# A minibinder against the tail of a DUF924 protein

The binder covers the last helix and tail of a DUF924 domain-containing protein from Alphaproteobacteria, a largely hydrophobic strip bordered by glutamates and an arginine.

Target: MIGTFHNVLEFWFAEGMARNWFGGHDAFDAEVKERFGSTLQAAAAGQLEDWKETVDGRLALIIVLDQFSRNIHRDDAAAYDNDPAALALAQHAFRMGDDLWLKTYRPDDWRTFLYLPFMHSEDLEDQRRCLELYQMHGPEHGVVHARHHLDIVARFGRFPHRNAILGRDSTPEELAFLAVKEIAG

Starting design: SEGTQRFLEIVGEHPDEYRKFVAALLKLYKQGELTEEIVEDLIEEAEEGGSPHKDDIVAFLKELLELAKVKDKDGEADQKIKEILEELMWKANQ

Computed backbone of the complex, before any changes:
Amino acid sequence: MIGTFHNVLEFWFAEGMARNWFGGHDAFDAEVKERFGSTLQAAAAGQLEDWKETVDGRLALIIVLDQFSRNIHRDDAAAYDNDPAALALAQHAFRMGDDLWLKTYRPDDWRTFLYLPFMHSEDLEDQRRCLELYQMHGPEHGVVHARHHLDIVARFGRFPHRNAILGRDSTPEELAFLAVKEIAG
Amino acid sequence: SEGTQRFLEIVGEHPDEYRKFVAALLKLYKQGELTEEIVEDLIEEAEEGGSPHKDDIVAFLKELLELAKVKDKDGEADQKIKEILEELMWKANQ
Repeated sequence: MIGTFHNVLEFWFAEGMARNWFGGHDAFDAEVKERFGSTLQAAAAGQLEDWKETVDGRLALIIVLDQFSRNIHRDDAAAYDNDPAALALAQHAFRMGDDLWLKTYRPDDWRTFLYLPFMHSEDLEDQRRCLELYQMHGPEHGVVHARHHLDIVARFGRFPHRNAILGRDSTPEELAFLAVKEIAG
Repeated sequence: SEGTQRFLEIVGEHPDEYRKFVAALLKLYKQGELTEEIVEDLIEEAEEGGSPHKDDIVAFLKELLELAKVKDKDGEADQKIKEILEELMWKANQ
């Protein structure tokens, strides 16, 4: 069943849901796939264009393209397939002033998902814009993450952790970086 | 020496946590890419990391760096690097 953009927002921002947003949780990923797998397919096919008419609709569609892709296609190159579409929509949402509107009636965590497509880009200018957005509009803890991602792309021109999944050979410098990050703590 | 021996113990105690790291070091070595510059990069990354064994990892890597500095001129240093990495890999697979 293809849901509505209200269904996406109610699910994603339900009380207690935030603990699942940035971890690789198999049960959570399976729930996203069961509930919203058809929604992601429709979004990727360009069939949810009416969601782009409102602030909440654009935010929900960005979450589907950017976040649900990652939940549903964990450890697969397909997780990144919708990043260009998510980024283009986030750019449009920014031009419409959506982050400022959301600030007036939603908690700070909601607008973070407008910025994440920029943070996920391997383009340095998108990374610089992501840092600028967090610096101007918050939330403050996001500045640390935005700077971290910018530093990686500035250093390597890409995200080295994607190399294996995308079939890209790592440079020796990227291998050294990845080696230390593979230490589980 | 002491840093290397301590790290061997840590890998033996936590093989799953270090297996990929040790494998990456061995891969760099086999490719001829475990250079002084790359070991310096590893030290910087380890110092910035949050491992509970950070100081021990850095101590090991500093010992490895001293060997890497001379390995092209000193076959014994190169052989020592190989022996260390192979022993680490054996422990990581236990």

Helices 2 and 3 of the 94-residue binder lie against the target from Pro172 to Ala184 and also reach its Arg155. Residues numbered 155 or higher are the target's, and all others named are the binder's. All structures and outcomes are model predictions, which experiments might not bear out.

## 1. Glu33 to Met, Glu45 to Leu

Glu33, in a loop, touches Pro172. Glu45, on helix 3, forms a salt bridge with Arg155 and rests on Phe177 and Val180. The modelled interface deteriorates sharply, leaving no reliable placement for the binder. Losing the salt bridge is a plausible cause, though neither substitution is isolated.

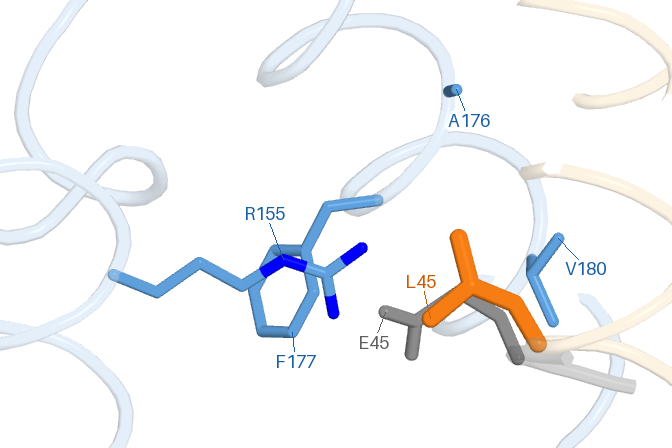
Glu45 to Leu near Arg155, Phe177 and Val180, with the old side chain gray, the new one orange and target residues blue. In every panel, a dashed line is a polar contact in that particular model; the text goes by what most predictions agree on, which may be fewer bonds.

## 2. Tyr18 to Leu

Tyr18, on helix 2, lies against Ile183. The substitution is predicted to be very harmful, and the binding pose becomes uncertain. Leucine may lack the ring's reach and broad packing face.

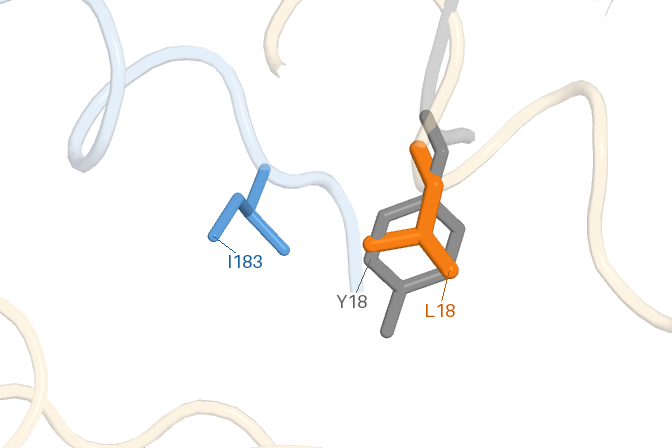
Tyr18 to Leu beside the target's Ile183.

## 3. Leu28 to Trp, Glu45 to Leu

Leu28, on helix 2, meets Pro172 and Leu175, while Glu45 pairs with Arg155. The modelled interface deteriorates greatly, and no dependable complex emerges. Suspicion falls on Leu45, shared with variant 1, although tryptophan's bulk could contribute.

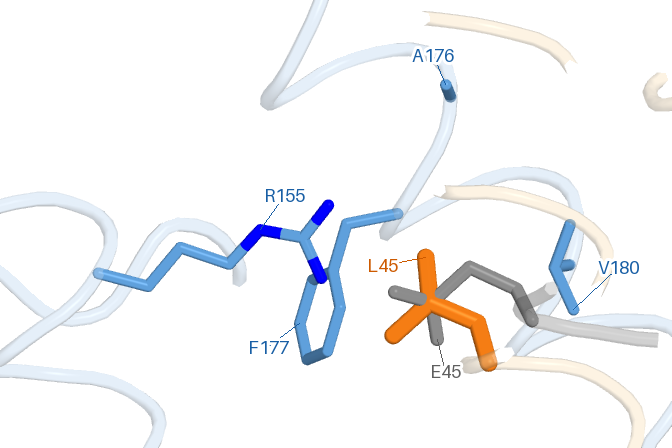
Glu45 to Leu among the target's Arg155, Ala176, Phe177 and Val180.

## 4. Ala46 to Ile, Gly49 to Thr

Ala46, on helix 3, only grazes Val180, and Gly49, in the following loop, has no consistent target contact. The modelled interface improves, making this variant the incumbent. Ile46 now packs against Val180, and Thr49 brushes it. Fuller burial of that valine is the likely benefit, though the two contributions cannot be separated.

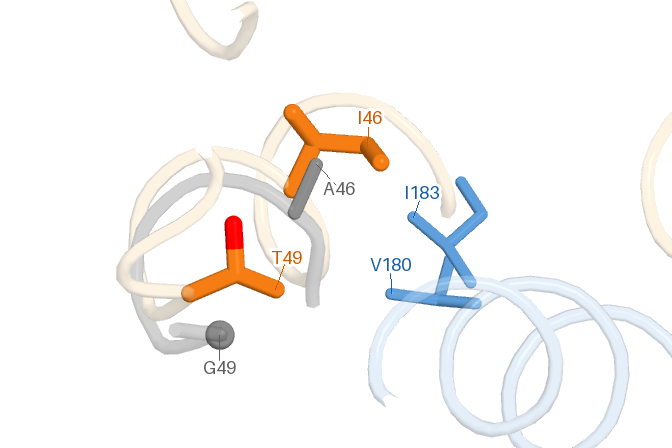
Ala46 to Ile and Gly49 to Thr near the target's Val180 and Ile183.

## 5. Ile38 to Val, Leu42 to Asp

On helix 3, Ile38 contacts Pro172 and Glu173, and Leu42 covers Ala176. The pair is predicted to be very harmful, with no trustworthy pose. Aspartate is the likelier cause, since burying a charge against alanine is costly.

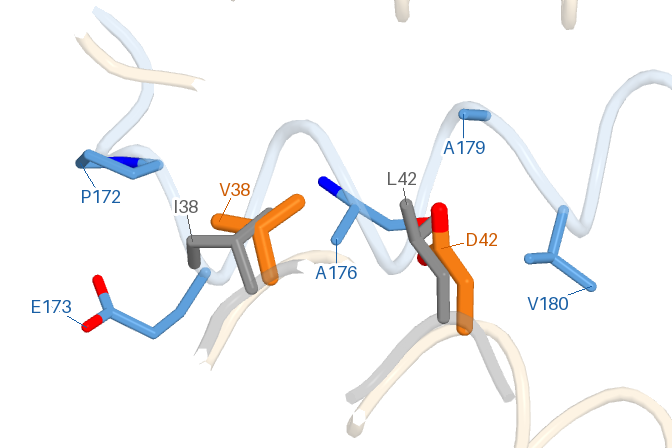
Ile38 to Val and Leu42 to Asp, overlaid on the earlier pose near the target's Pro172, Glu173 and Ala176.

## 6. Ile38 to Tyr, Leu42 to Tyr

Aromatic rings replace the aliphatic side chains over Pro172, Glu173 and Ala176. The modelled interface deteriorates severely, and the binder's position is unresolved. Two tyrosines may be too large for such closely spaced helices.

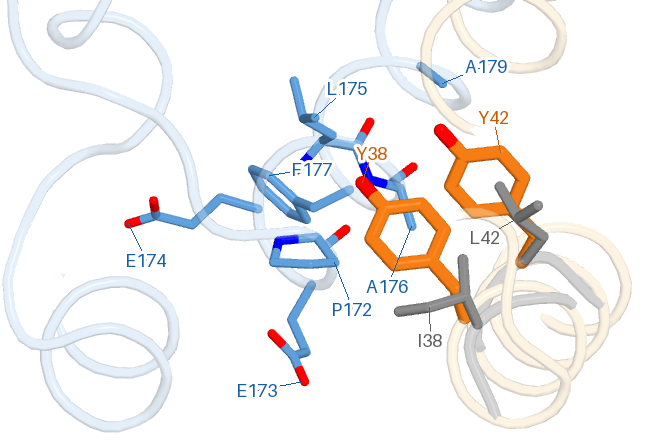
Ile38 to Tyr and Leu42 to Tyr, overlaid on the earlier pose near the target's Pro172, Glu173 and Ala176.

## 7. Ile38 to Tyr

Here only Ile38, the contact with Pro172 and Glu173, changes. This is predicted to be very harmful and again yields no reliable pose. One tyrosine thus suffices for a large loss, probably by crowding the start of the target helix.

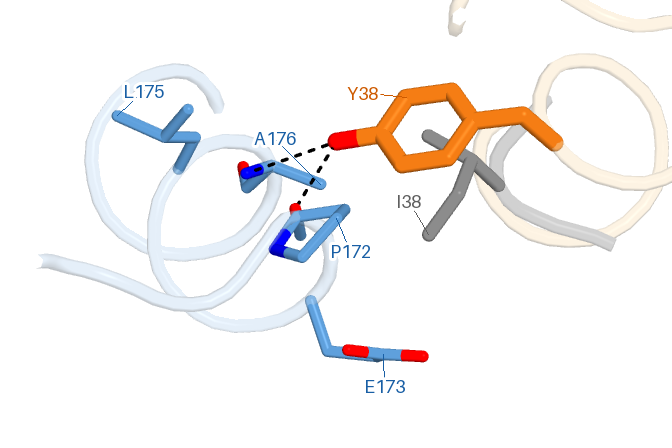
Ile38 to Tyr beside the target's Pro172, Glu173, Leu175 and Ala176.

## 8. Lys20 to Leu, Gln31 to Val

On helix 2, Lys20 rests against Glu182, and Gln31 skims Leu175. The modelled interface deteriorates sharply. Leu20 still meets Glu182, while Val31 has no lasting target contact. These small changes hardly explain the size of the loss, but removing a positive charge near Glu182 or placing valine in a helix may matter.

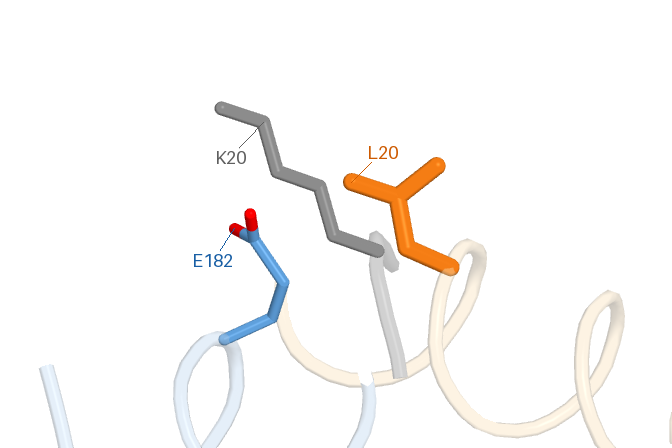
Lys20 to Leu next to the target's Glu182.

## 9. Ile38 to Val

Ile38, against Pro172 and Glu173, is shortened by one carbon. The substitution is predicted to be helpful and joins the incumbent. Val38 keeps only Pro172, and neighboring contacts rearrange: Leu28 and Glu33 leave Pro172, Glu33 meets Leu175, Glu37 reaches Pro172, and Asp41 hydrogen-bonds to the backbone of Glu173. A smaller side chain seems to let the helices settle differently. The result also points to Asp42 as the problem in variant 5.

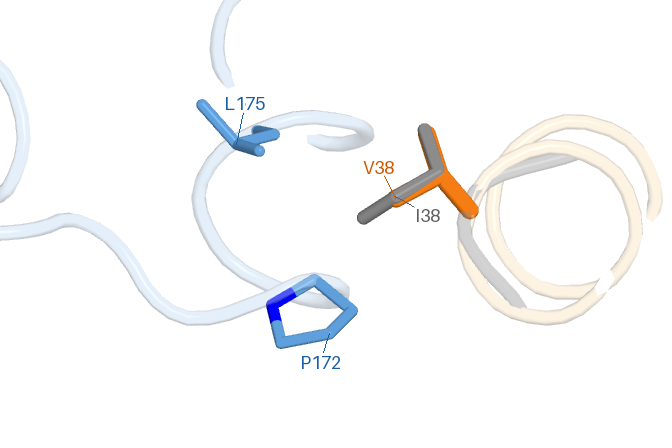
Ile38 to Val near the target's Pro172 and Leu175, with the old binder overlaid on the new pose.

## 10. Leu28 to Phe, Asp41 to Ala

Leu28 touches Leu175, while Asp41, on helix 3, contacts Glu173 and bonds to its backbone. The modelled interface improves, and both substitutions are carried forward. Phe28 spans Leu175 and Ala179, Ala41 sits on Pro172, and Glu45 adds Ala176. Wider nonpolar contact, or removal of an acid beside Glu173, may outweigh the lost hydrogen bond.

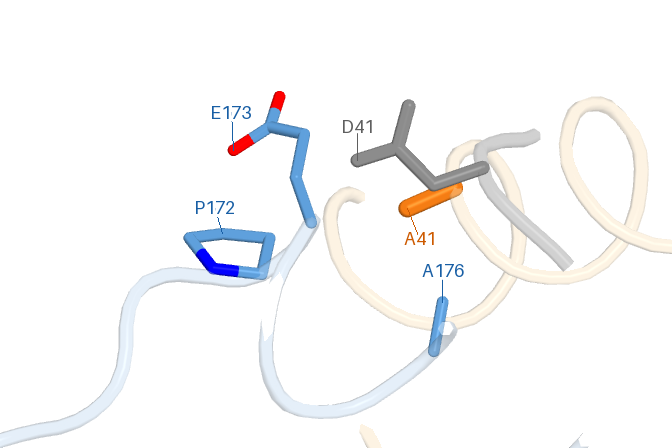
Asp41 to Ala near the target's Pro172, Glu173 and Ala176.

## 11. Phe21 to Ile, Ala24 to Tyr

On helix 2, Phe21 covers Ala179, Val180 and Ile183, and Ala24 faces Ala179. Together the substitutions are predicted to be harmful. Ile21 keeps all three partners, Tyr24 reaches Leu178, Ala179 and Glu182, and Lys20 gains a salt bridge with Glu182, but Tyr18 loses Ile183. The added contacts may not compensate for poorer aromatic packing around Ile183.

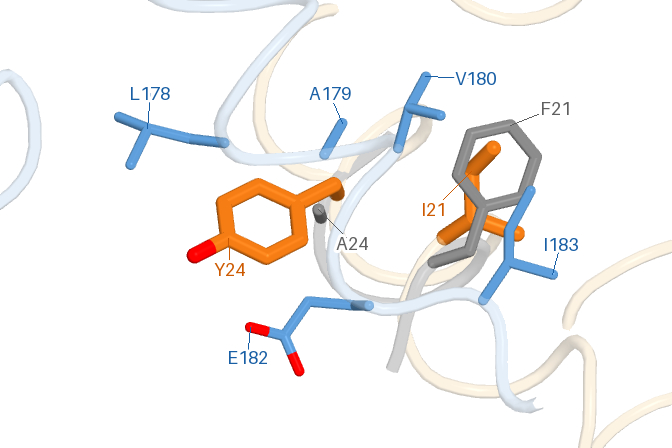
Phe21 to Ile and Ala24 to Tyr against the target's Leu178, Ala179, Val180, Glu182 and Ile183.

## 12. Phe28 to Leu, Ile46 to Leu

Phe28 lies across Leu175 and Ala179, and Ile46 against Val180. The pair is predicted to be harmless, and the incumbent stays. Leu28 retains only Leu175, while Leu46 still covers Val180. This hints that Ala41 matters more than Phe28 in variant 10, although offsetting effects are possible here.

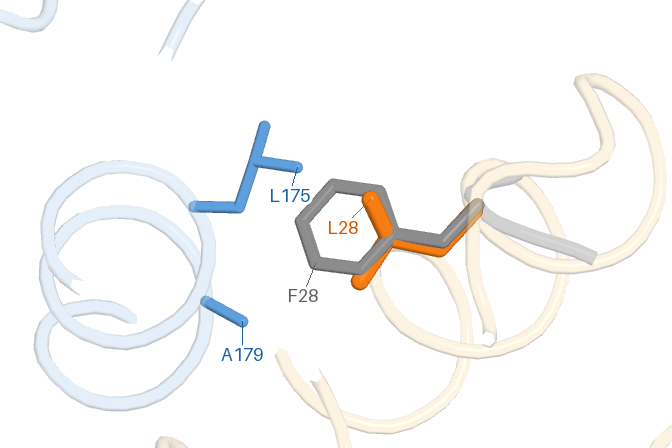
Phe28 to Leu beside the target's Leu175 and Ala179.

## 13. Phe21 to Met, Thr49 to Tyr

Phe21 spans Ala179, Val180 and Ile183, whereas Thr49 just reaches Val180. The modelled interface deteriorates. Met21 holds only Ile183, and Tyr49 leans on Arg155. Reduced coverage of the hydrophobic strip is a likely reason, though tyrosine may share the blame.

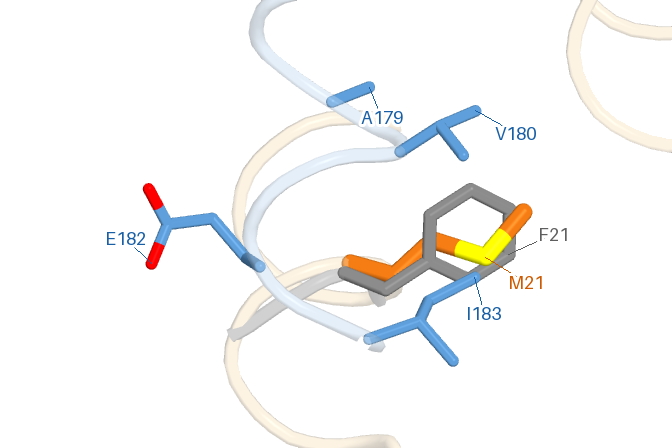
Phe21 to Met near the target's Ala179, Val180, Glu182 and Ile183.

## 14. Glu17 to Asp, Glu45 to Pro

Glu17, on helix 2, touches Ala184 and shares a backbone hydrogen bond with it. Glu45 engages Arg155, Ala176, Phe177 and Val180. The combination is predicted to be harmful. Asp17 preserves its contacts, but Pro45 keeps only Val180. Proline is the likelier cause, as it removes the salt bridge and tends to disrupt helices.

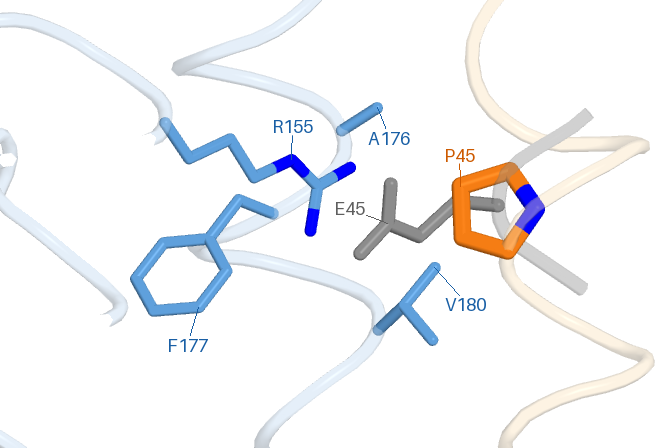
Glu45 to Pro near the target's Arg155, Ala176, Phe177 and Val180.

## 15. Leu8 to Met, Glu40 to Lys

Neither Leu8, on helix 1, nor Glu40, on helix 3, consistently touches the target. The modelled interface is essentially unchanged, so the incumbent remains. Both replacements also stay off the target, which probably explains the tolerance.

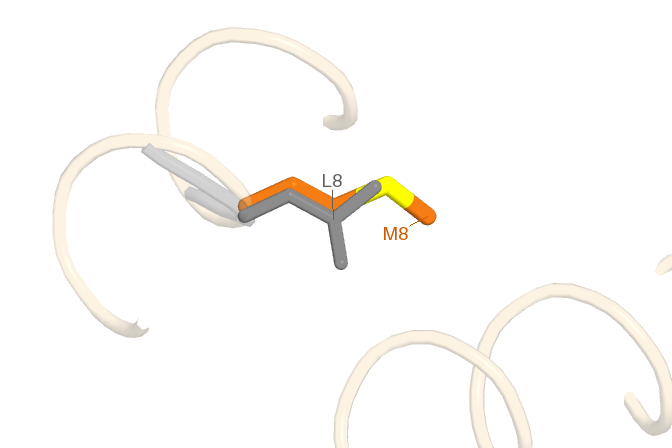
Leu8 to Met, with no target residue close enough to draw.

## 16. Phe21 to Tyr, Glu45 to Pro

Phe21 sits over Ala179, Val180 and Ile183, and Glu45 pairs with Arg155. With both replaced, the modelled interface deteriorates. Tyr21 keeps those partners and adds Glu182, while Pro45 again touches only Val180. Proline could account for the loss, leaving tyrosine's own effect unknown.

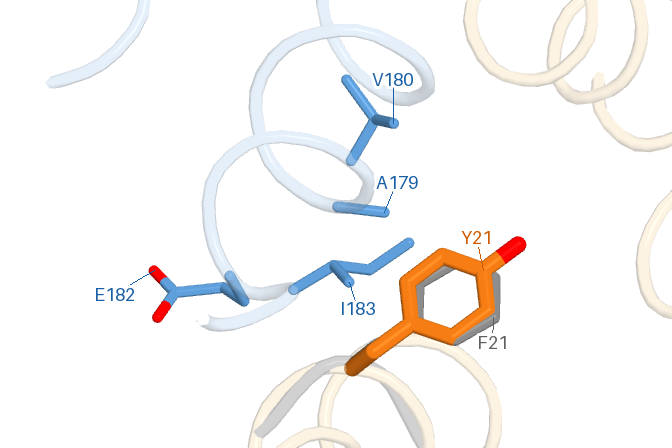
Phe21 to Tyr against the target's Ala179, Val180, Glu182 and Ile183.

## 17. Lys20 to Phe, Glu45 to Arg

Lys20 contacts Glu182, and Glu45 supplies the negative charge opposite Arg155. These substitutions are predicted to be harmful. Phe20 touches Ala179 and Glu182, Arg45 keeps the packing but loses the salt bridge, and Glu17 parts from Ala184. Repulsion between the arginines is plausible, as is a disturbed fit at the target's tail.

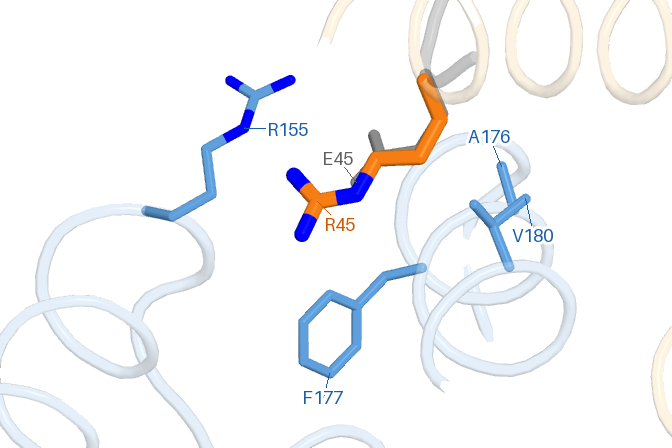
Glu45 to Arg near the target's Arg155, Ala176, Phe177 and Val180.

## The final design and what the target favors

Variant 10 is the best overall, carrying Leu28 to Phe, Ile38 to Val, Asp41 to Ala, Ala46 to Ile and Gly49 to Thr. Its modelled interface improves greatly on the start and is predicted with confidence.

Final design: SEGTQRFLEIVGEHPDEYRKFVAALLKFYKQGELTEEVVEALIEEIEETGSPHKDDIVAFLKELLELAKVKDKDGEADQKIKEILEELMWKANQ

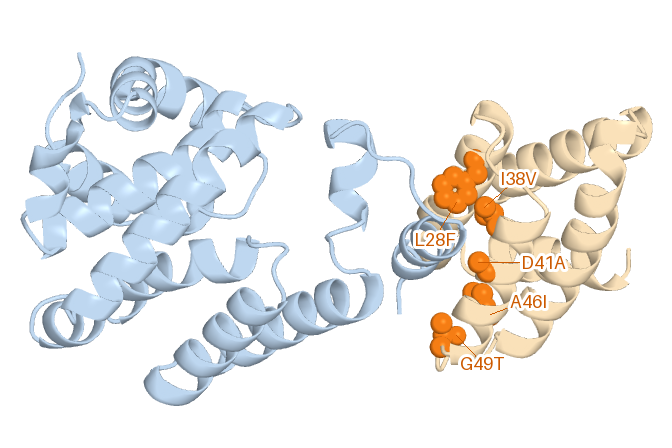
The final complex, with the target pale blue, the binder pale orange and side chains that differ from the start as orange spheres.

The predictions favor close hydrophobic coverage from Pro172 to Ile183. On binder helix 2, that means aromatic Tyr18 and Phe21 around Ile183, with phenylalanine or leucine at 28 over Leu175. On helix 3, they favor compact Val38 and Ala41 against Pro172, nonpolar Leu42 over Ala176, and isoleucine or leucine at 46 against Val180.

At the edges, they favor keeping Glu45 opposite Arg155 and Lys20 near Glu182, along with the backbone bond from position 17 to Ala184. Every variant replacing Glu45, Lys20 or Phe21 fares worse, though always alongside a second substitution. The clearest things to avoid are leucine at 18 and tyrosine at 38, each predicted to be very harmful alone. Paired substitutions also argue against aspartate at 42 and against leucine, proline or arginine at 45.